# Nanobody substitutions against a rhodanese-like domain

Our target is a rhodanese-like domain-containing protein from Flavobacteriaceae.

Target sequence: MTIASGSIWHSFLEQDANPEVLYVKSENEPEGTTRFGALSIPLHNTKSFKRTIENLDKQKHYYVYSKSGKSGAIACQNMEDAGFVETINLNGGIANF

Starting nanobody, numbered sequentially along the chain: QVQLVESGGGLVQAGGSLRLSCAASGFTFSKLQMWWYRQAPGKEREWVAAISTSGRLTWYADSVKGRFTISRDNAKNTVYLQMNSLKPEDTAVYYCNVEEIGPDFSGNSYWGQGTQVTVSA

Predicted starting complex, target first:
């Protein structure tokens, strides 16, 4: 996975002609407004998450954020193991954006 | 231990070109993204370019977009910066960088010694 923080992660996203944005939330996070046009994906006991990523195009570029960056990093690693070619995690999460 | 060694800097006239290299060792090169930064005299170090682990994605600071190209050769453990259409404002020490993220998402940042690029008017 690629890891970038703050404004650099945002600059990476803005430069990409065909980005996909994922908001990774933990099971107990309240529903909230996503940023950057993100698709919201819950990260919990793997089966729902795995089913969701199976339907995604693994050749696309996924810009991933989460509250603290930890859920996003876990999601990026799982996606990489599942054959996703490019995942870019927001280090420190949106809380420190 | 991680080592990064930049080379290829020098004096060039405005409009000219240089190619920088960064030889890397002490880590699994193909598993980490690579970065170029630069620092002009009296200024903060600034990001220039980044490249994904595979080399399929590249990103650039606005000031160099269209003029600079980052690439990597994972077989040679080397990252490159091709600098075209150089301007006096590009005068700086150029550093390659790698960030290693540990299991707790903390990590270490490693820097080379830098290579001087001087662009005369």
């Amino acid at each position: 996975m690629t890891i970038a923080s703050g404004s650099i992660w945002h600059s990476f996203l803005e430069q990409d002609a065909n980005p996909e944005v994922l908001y990774v939330k933990s099971e107990n996070e309240p529903e909230g407004t996503t940023r950057f046009g993100a698709l919201s994906i819950p990260l919990h006991n793997t089966k729902s998450f795995k089913r969701t990523i199976e339907n995604l195009d693994k050749q696309k570029h996924y810009y991933v954020y989460s509250k603290s960056g930890k859920s996003g990093a876990i999601a990026c690693q799982n996606m990489e193991d599942a054959g996703f070619v490019e995942t870019i995690n927001l280090n420190g999460g949106i809380a420190n954006f | 231990q991680v080592q990064l060694v930049e080379s290829g800097g020098g004096l060039v006239q405005a409009g000219g070109s240089l190619r920088l290299s960064c030889a890397a060792s002490g880590f699994t090169f193909s598993k980490l993204q690579m970065w170029w930064y630069r620092q002009a005299p009296g200024k903060e170090r600034e990001w220039v370019a980044a490249i994904s682990t595979s080399g399929r994605l590249t990103w650039y600071a606005d000031s160099v977009k269209g003029r600079f190209t980052i690439s990597r050769d994972n077989a040679k453990n080397t990252v490159y910066l091709q600098m075209n259409s150089l301007k006096p404002e590009d005068t700086a020490v150029y550093y390659c960088n790698v960030e290693e993220i540990g299991p707790d998402f903390s990590g270490n940042s490693y820097w080379g010694q830098g290579t001087q690029v001087t662009v005369s008017a």

Every structure and binding effect here is a computed estimate that would need confirming by experiment.

## CDR2 and the target surface around Glu86

We begin with Met34Phe/Leu57Gly, which in silico should lower affinity for the target. Position 34, in CDR1, makes no lasting contact as either residue. In CDR2, Leu57 rests against the target's His61 and Glu86, and glycine, with no side chain, hardly reaches them. That lost packing is the likelier cause, although the substitutions are not tested separately.

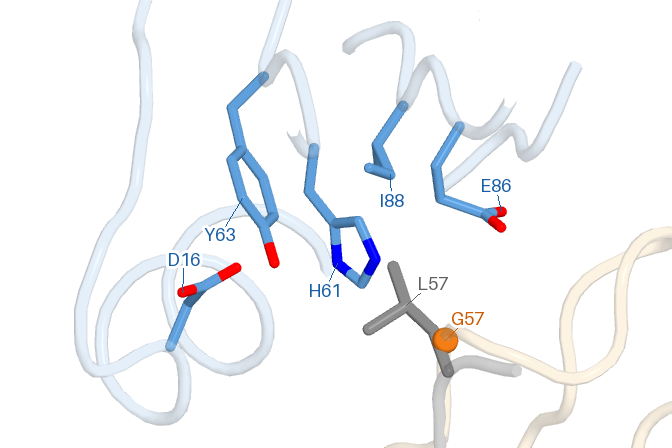
Leu57Gly near the target's His61 and Glu86, with the old side chain in gray, the new one in orange and target residues in blue. Throughout, dashed lines are the polar contacts of just the one model drawn; the text goes by what most predictions agree on, which may be fewer bonds.

Judged against the parent sequence, Arg56Trp/Trp59Phe confers greatly diminished predicted binding. In the parent's CDR2, Arg56 lies against the target's Val85, while Trp59 covers Thr2, Phe12, Gln15 and Ile88 and hydrogen-bonds to Tyr63. Phenylalanine is smaller and lacks tryptophan's ring NH, which may matter here. The mutant cannot be placed reliably on the target, so we cannot inspect its contacts.

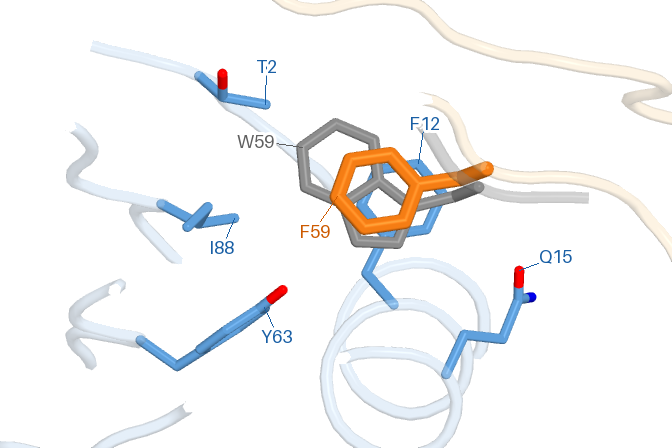
Trp59Phe with the target's Thr2, Phe12, Gln15, Tyr63 and Ile88.

With Ala50Val/Leu57Phe, the modelled complex forms far less readily. Both CDR2 positions keep their target partners, Phe12 for residue 50 and His61 and Glu86 for residue 57, and the binder's Ser52 even gains packing against Glu86. These contacts do not explain the loss, though the larger side chains may fit less comfortably.

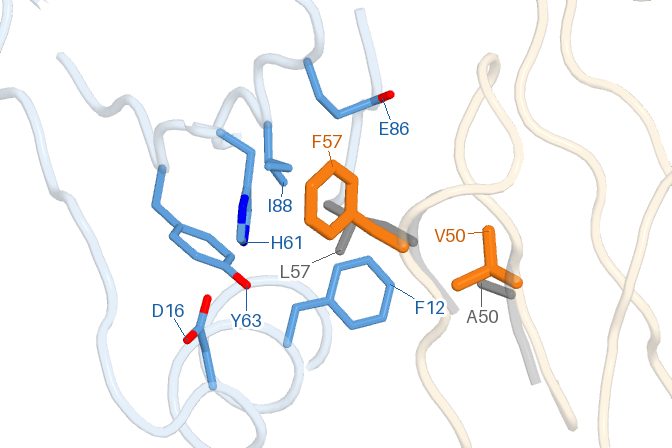
Ala50Val/Leu57Phe with the target's Phe12, His61 and Glu86.

In silico, Ser54Gly/Asp104Asn should raise affinity, and this mutant becomes the parent sequence. Ser54 in CDR2 gives up its hydrogen bond to the target's Glu86, which glycine only grazes, but the binder's Arg56 now settles against that glutamate. In this parent, Arg56 also forms a salt bridge with it and a hydrogen bond to the backbone of Val85.

Perhaps glycine gives the loop freedom to make this arrangement. Position 104 in CDR3 has no stable contact before or after, but it loses a negative charge, so either substitution could contribute.

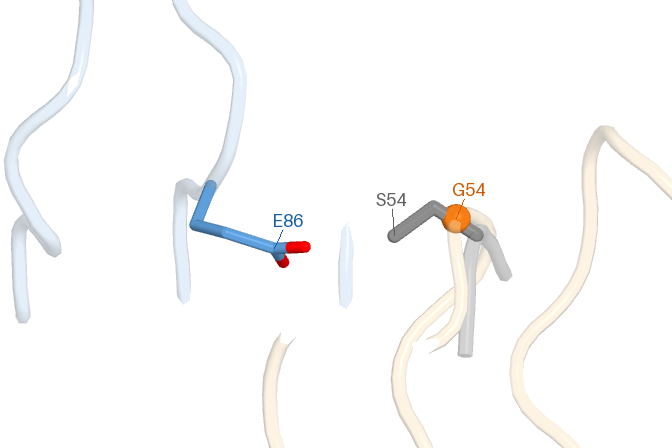
Ser54Gly beside the target's Glu86.

Against this new parent, Leu57Phe/Thr58Val confers much weaker predicted binding. Position 58 in CDR2 only skims the target's Gln15 either way, while Phe57 keeps His61 but loses Glu86. The binder's Gln33 and Trp35 gain contacts with the target's Thr2, and Trp59 with His61. However, Ser52 loses its hydrogen bond to Glu86, and Arg56 its packing against Val85 and Glu86. The gains apparently cannot compensate for that loosened grip.

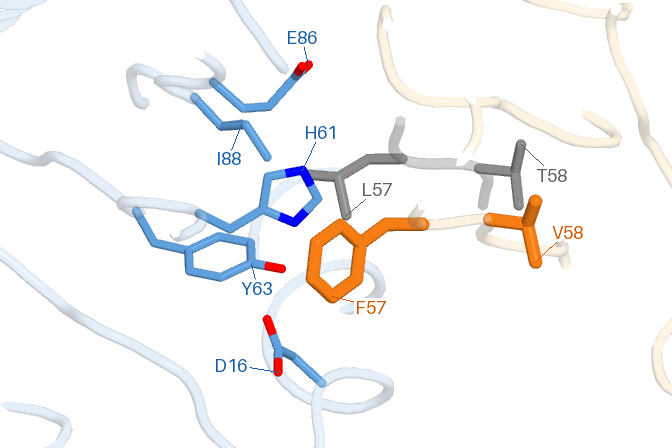
Leu57Phe/Thr58Val near the target's His61, Tyr63 and Glu86.

Upon the substitutions Leu57Phe/Ile101Pro, the complex is predicted to form far less readily, and no dependable binding geometry emerges. The parent's Ile101, in CDR3, makes a hydrophobic contact with the target's Ile3. Proline would shorten that reach and constrain the backbone, but Leu57Phe has already appeared in poor mutants, so we cannot single out the proline.

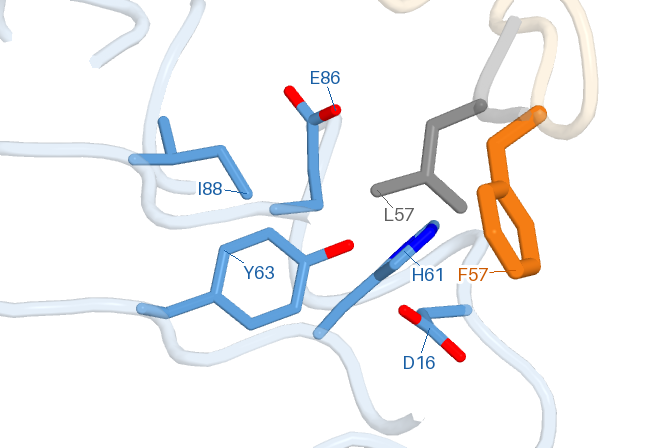
Leu57Phe with the target's Asp16, His61, Tyr63 and Glu86.

## CDR3 position 105 and the CDR2 side chains

In silico, Glu99Asp/Phe105Gly should lower affinity. Neither acidic residue at CDR3 position 99 holds a contact with the target. The parent's Phe105, however, spreads its ring across the target's Met1, Ala73, Ile74 and Gln77, whereas glycine merely brushes Ile3 and Asn91. Uncovering that largely nonpolar patch plausibly accounts for the decline.

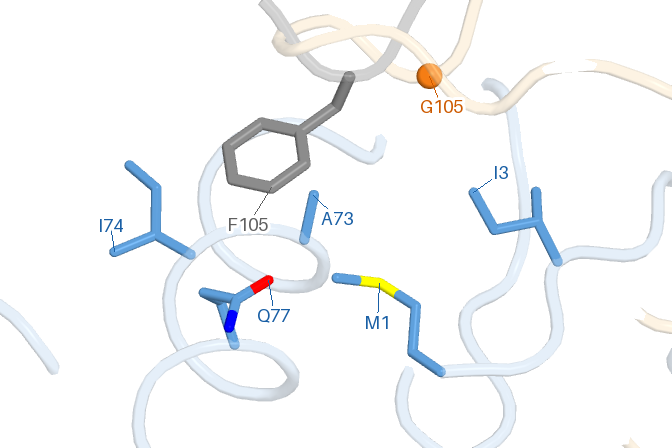
Phe105Gly with the target's Met1, Ile3, Ala73, Ile74 and Gln77.

Relative to the parent sequence, Ser52Tyr/Phe105Leu confers sharply diminished predicted binding, and its position on the target is uncertain. Ser52 in CDR2 normally offers its small hydroxyl to the target's Glu86, and tyrosine carries its hydroxyl much farther out. Since leucine at 105 preserves more hydrophobic bulk than glycine did, we may suspect crowding at position 52.

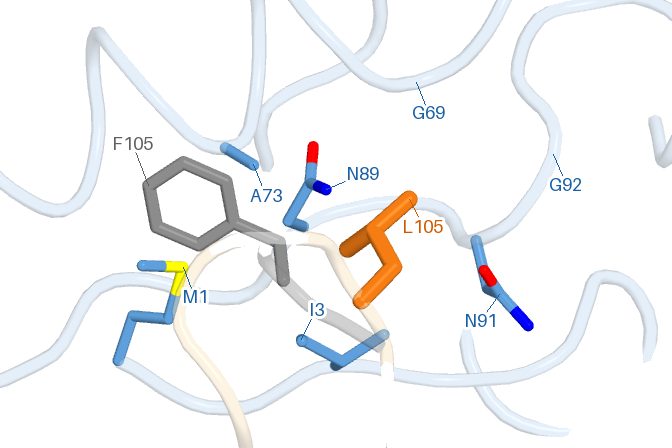
Phe105Leu near the target's Met1, Ile3, Ala73 and Asn91.

With Ser52Thr/Arg56Lys, the modelled complex forms much less readily, conservative as both substitutions look. Thr52 touches the target's Glu86 without making serine's hydrogen bond. Lys56 keeps the positive charge but has no persistent contact, so arginine's salt bridge, backbone hydrogen bond and packing all disappear. This suggests that the site depends on precise geometry as well as the right functional groups.

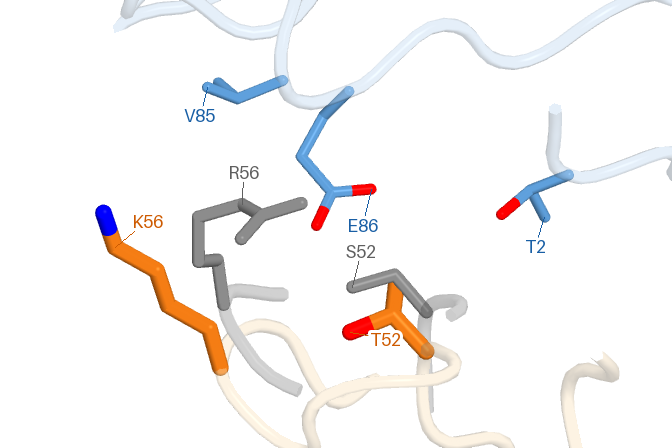
Ser52Thr/Arg56Lys with the target's Thr2, Val85 and Glu86.

In silico, Ser52Asp/Arg56Gly should lower affinity greatly, and the mutant finds no trustworthy placement. In the parent, both positions engage the target's Glu86. Aspartate would put a negative charge beside that carboxylate just as glycine removes the positive partner, so repulsion is a reasonable guess.

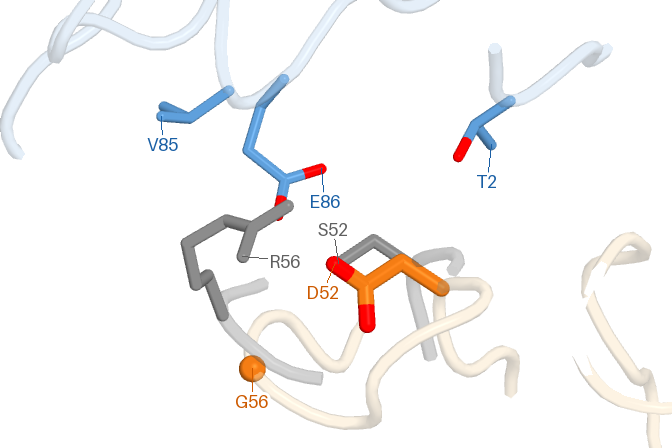
Ser52Asp/Arg56Gly beside the target's Thr2, Val85 and Glu86.

Compared with the parent sequence, Ser52Arg/Leu57Ala also confers far weaker predicted binding, with the binding mode unresolved. Arginine might seem a natural partner for the target's Glu86, but it may be too long for serine's place. Alanine, meanwhile, removes most of the side chain that meets the target's His61 and Glu86.

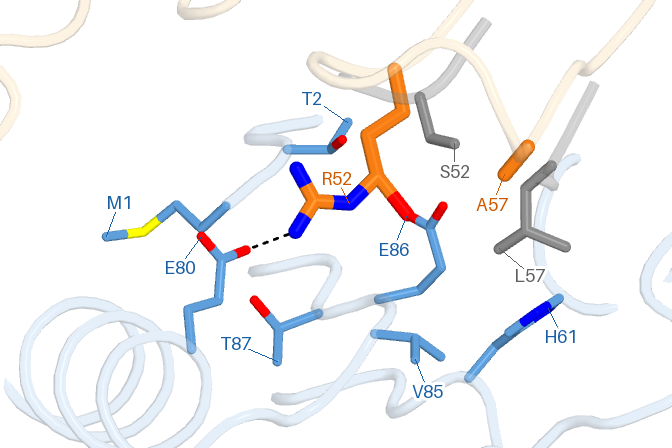
Ser52Arg/Leu57Ala near the target's His61, Glu80, Val85 and Glu86.

Upon the substitutions Arg56Gly/Phe105Pro, the complex is expected to form less readily. Gly56 retains only a faint contact with the target's Glu86, and Pro105 leaves phenylalanine's patch and just grazes Asn91. Both losses probably count. The decline is milder than with Ser52Asp/Arg56Gly, which hints that Asp52 does harm beyond the loss of arginine.

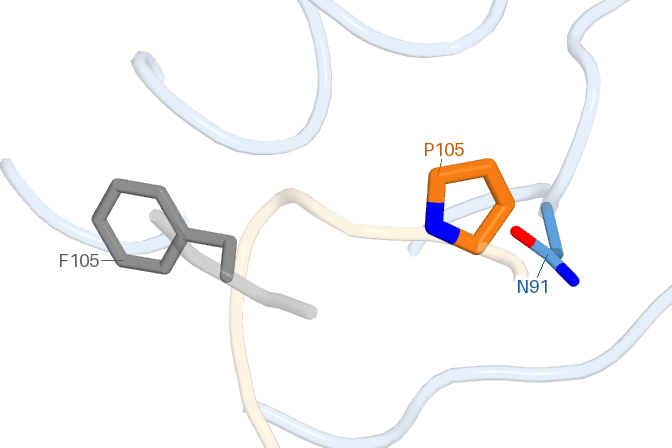
Phe105Pro near the target's Asn91, with the old binder laid onto the new pose.

## The target's N-terminus and its surroundings

In silico, Gln33Met/Ile101Leu should lower affinity substantially. Gln33 in CDR1 lies against the target's Thr2 and hydrogen-bonds to the backbone of Ile3. Methionine keeps Thr2 and reaches Phe12, but has no amide to make that bond. Because Leu101 still meets the target's Ile3, the missing hydrogen bond is the more visible explanation, though leucine's different shape could also matter.

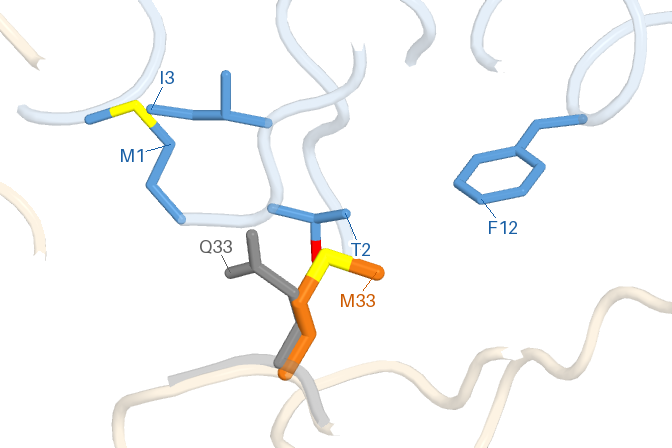
Gln33Met with the target's Met1, Thr2, Ile3 and Phe12.

Judged against the parent sequence, Leu57Phe/Phe105Asn confers greatly reduced predicted binding, and the mutant has no reliable orientation on the target. Small, polar asparagine seems ill suited to replace a ring covering the target's Met1, Ala73, Ile74 and Gln77. Once again, though, it comes with phenylalanine in leucine's place beside His61, so its own effect is unknown.

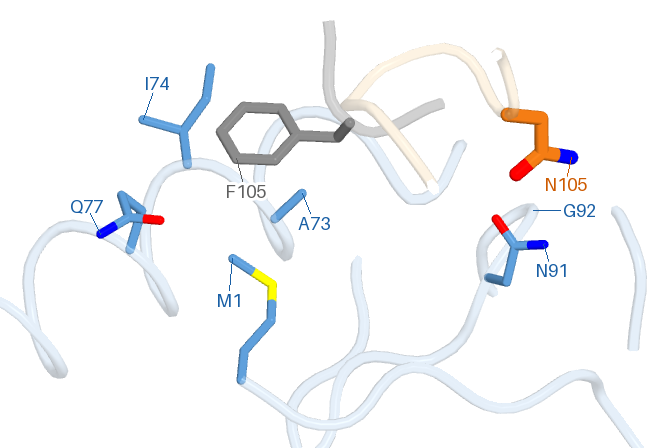
Phe105Asn near the target's Met1, Ala73, Ile74 and Gln77, with the mutant laid onto the earlier design's pose.

With Ser52Gly/Leu57Tyr, the modelled complex forms far less readily, and its arrangement is again uncertain. Glycine removes the hydroxyl that bonds to the target's Glu86, while tyrosine brings another aromatic ring to the spot by His61. The result fits the idea that both positions need side chains of a particular size.

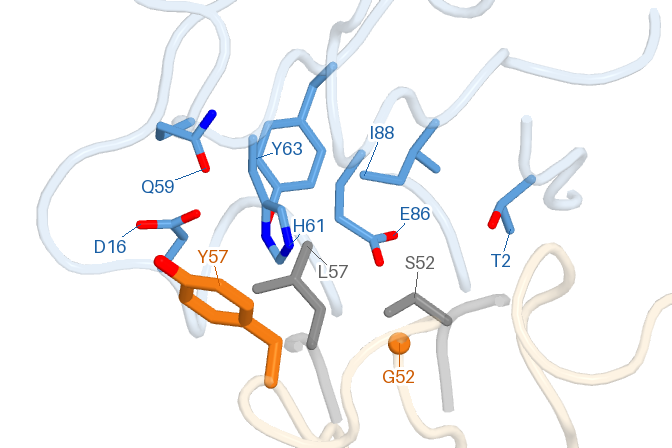
Ser52Gly/Leu57Tyr near the target's His61, Tyr63 and Glu86.

In silico, Arg56Trp/Ile101Trp should weaken binding greatly. Trp101 still touches the target's Ile3, but finds no additional partner for its bulk. Trp56 makes no sustained contact, forfeiting arginine's interactions with the target's Val85 and Glu86. That loss probably contributes, but glycine at 56 can be less costly, so the size of either tryptophan may add to it.

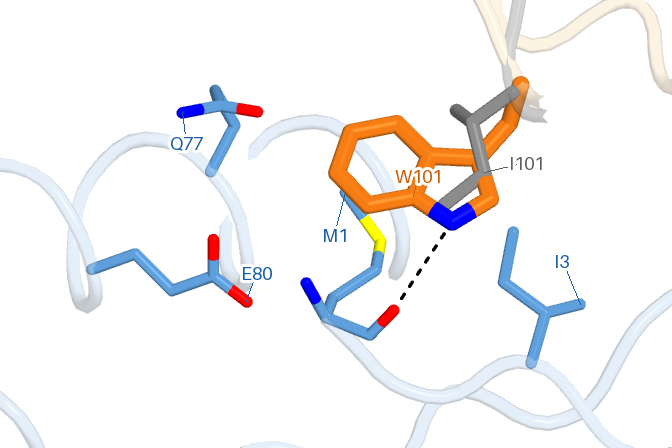
Ile101Trp with the target's Met1, Ile3, Gln77 and Glu80.

Measured against the parent sequence in the models, Lys31Arg/Gly55Ser confers improved predicted binding, and we carry both substitutions forward. Lys31 in CDR1 has no settled contact, whereas arginine hydrogen-bonds to Gln77 and forms a salt bridge with Glu80 on a target helix. Its broad guanidinium group suits such neighboring acceptors.

In CDR2, Ser55 lightly touches the target's Glu86, where glycine had no stable contact. The binder's Thr53 gains hydrogen bonds to the target's Met1 and Thr2, while Gln33 loses its packing against Thr2. Arg31 offers the clearest explanation, but Ser55 may help by reshaping CDR2.

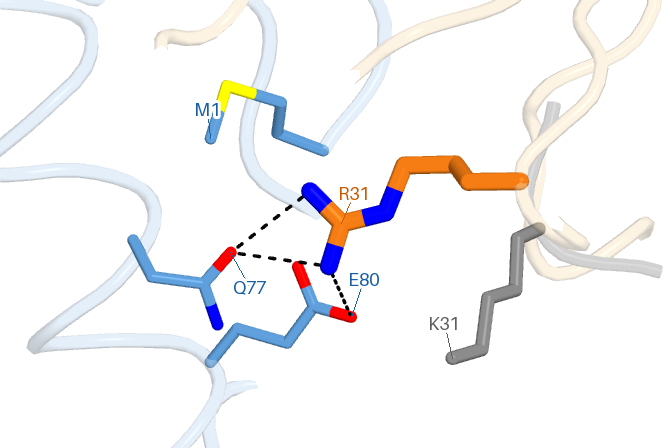
Lys31Arg with the target's Met1, Gln77 and Glu80, with the old binder laid onto the new pose.

## The interface as a whole

That mutant is our best design overall, carrying Lys31Arg/Ser54Gly/Gly55Ser/Asp104Asn. It is predicted to bind far better than the starting nanobody, and its interface is modelled with confidence.

Final sequence: QVQLVESGGGLVQAGGSLRLSCAASGFTFSRLQMWWYRQAPGKEREWVAAISTGSRLTWYADSVKGRFTISRDNAKNTVYLQMNSLKPEDTAVYYCNVEEIGPNFSGNSYWGQGTQVTVSA

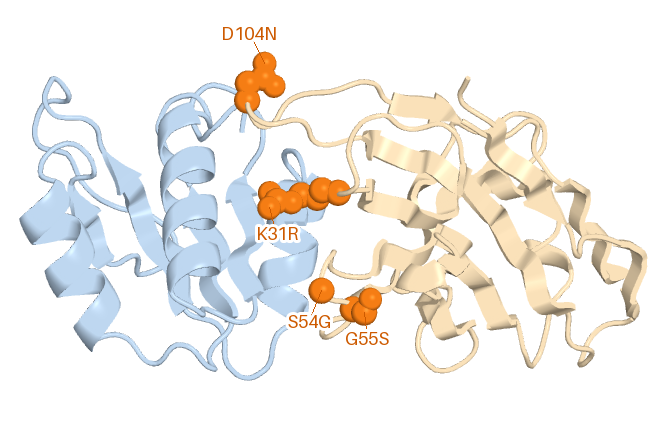
The whole final complex, with the target in pale blue, the binder in pale orange and side chains that differ from the start as orange spheres.

So what does this target want? Because every mutant pairs substitutions, preferences at single positions remain inferences. The predictions favor a hydrophobic center, with the binder's Trp35, Trp47, Ala50 and Trp59 around the target's Phe12. Trp59 also hydrogen-bonds to the target's Tyr63, and the backbone of Tyr60 to Gln15. In CDR3, they favor branched, nonpolar Ile101 against the target's Ile3, and aromatic Phe105 over Met1, Ala73, Ile74 and Gln77.

Around the target's Glu86, they favor a small hydroxyl at binder position 52, arginine at 56 and leucine at 57, with glycine and serine at 54 and 55. Toward the target's N-terminus, the binder's Gln33 and Thr53 supply hydrogen bonds to the backbone, while Arg31 pairs with Gln77 and Glu80 on the helix.

The predictions argue against replacing Ser52 or Arg56, even with threonine and lysine, and against aromatic or very small residues at 57. They also discourage giving up the amide at 33 or the ring at 105, and enlarging Ala50 or shrinking Trp59 remains suspect. Above all, they favor keeping the packed core intact while refining the polar contacts at its edges.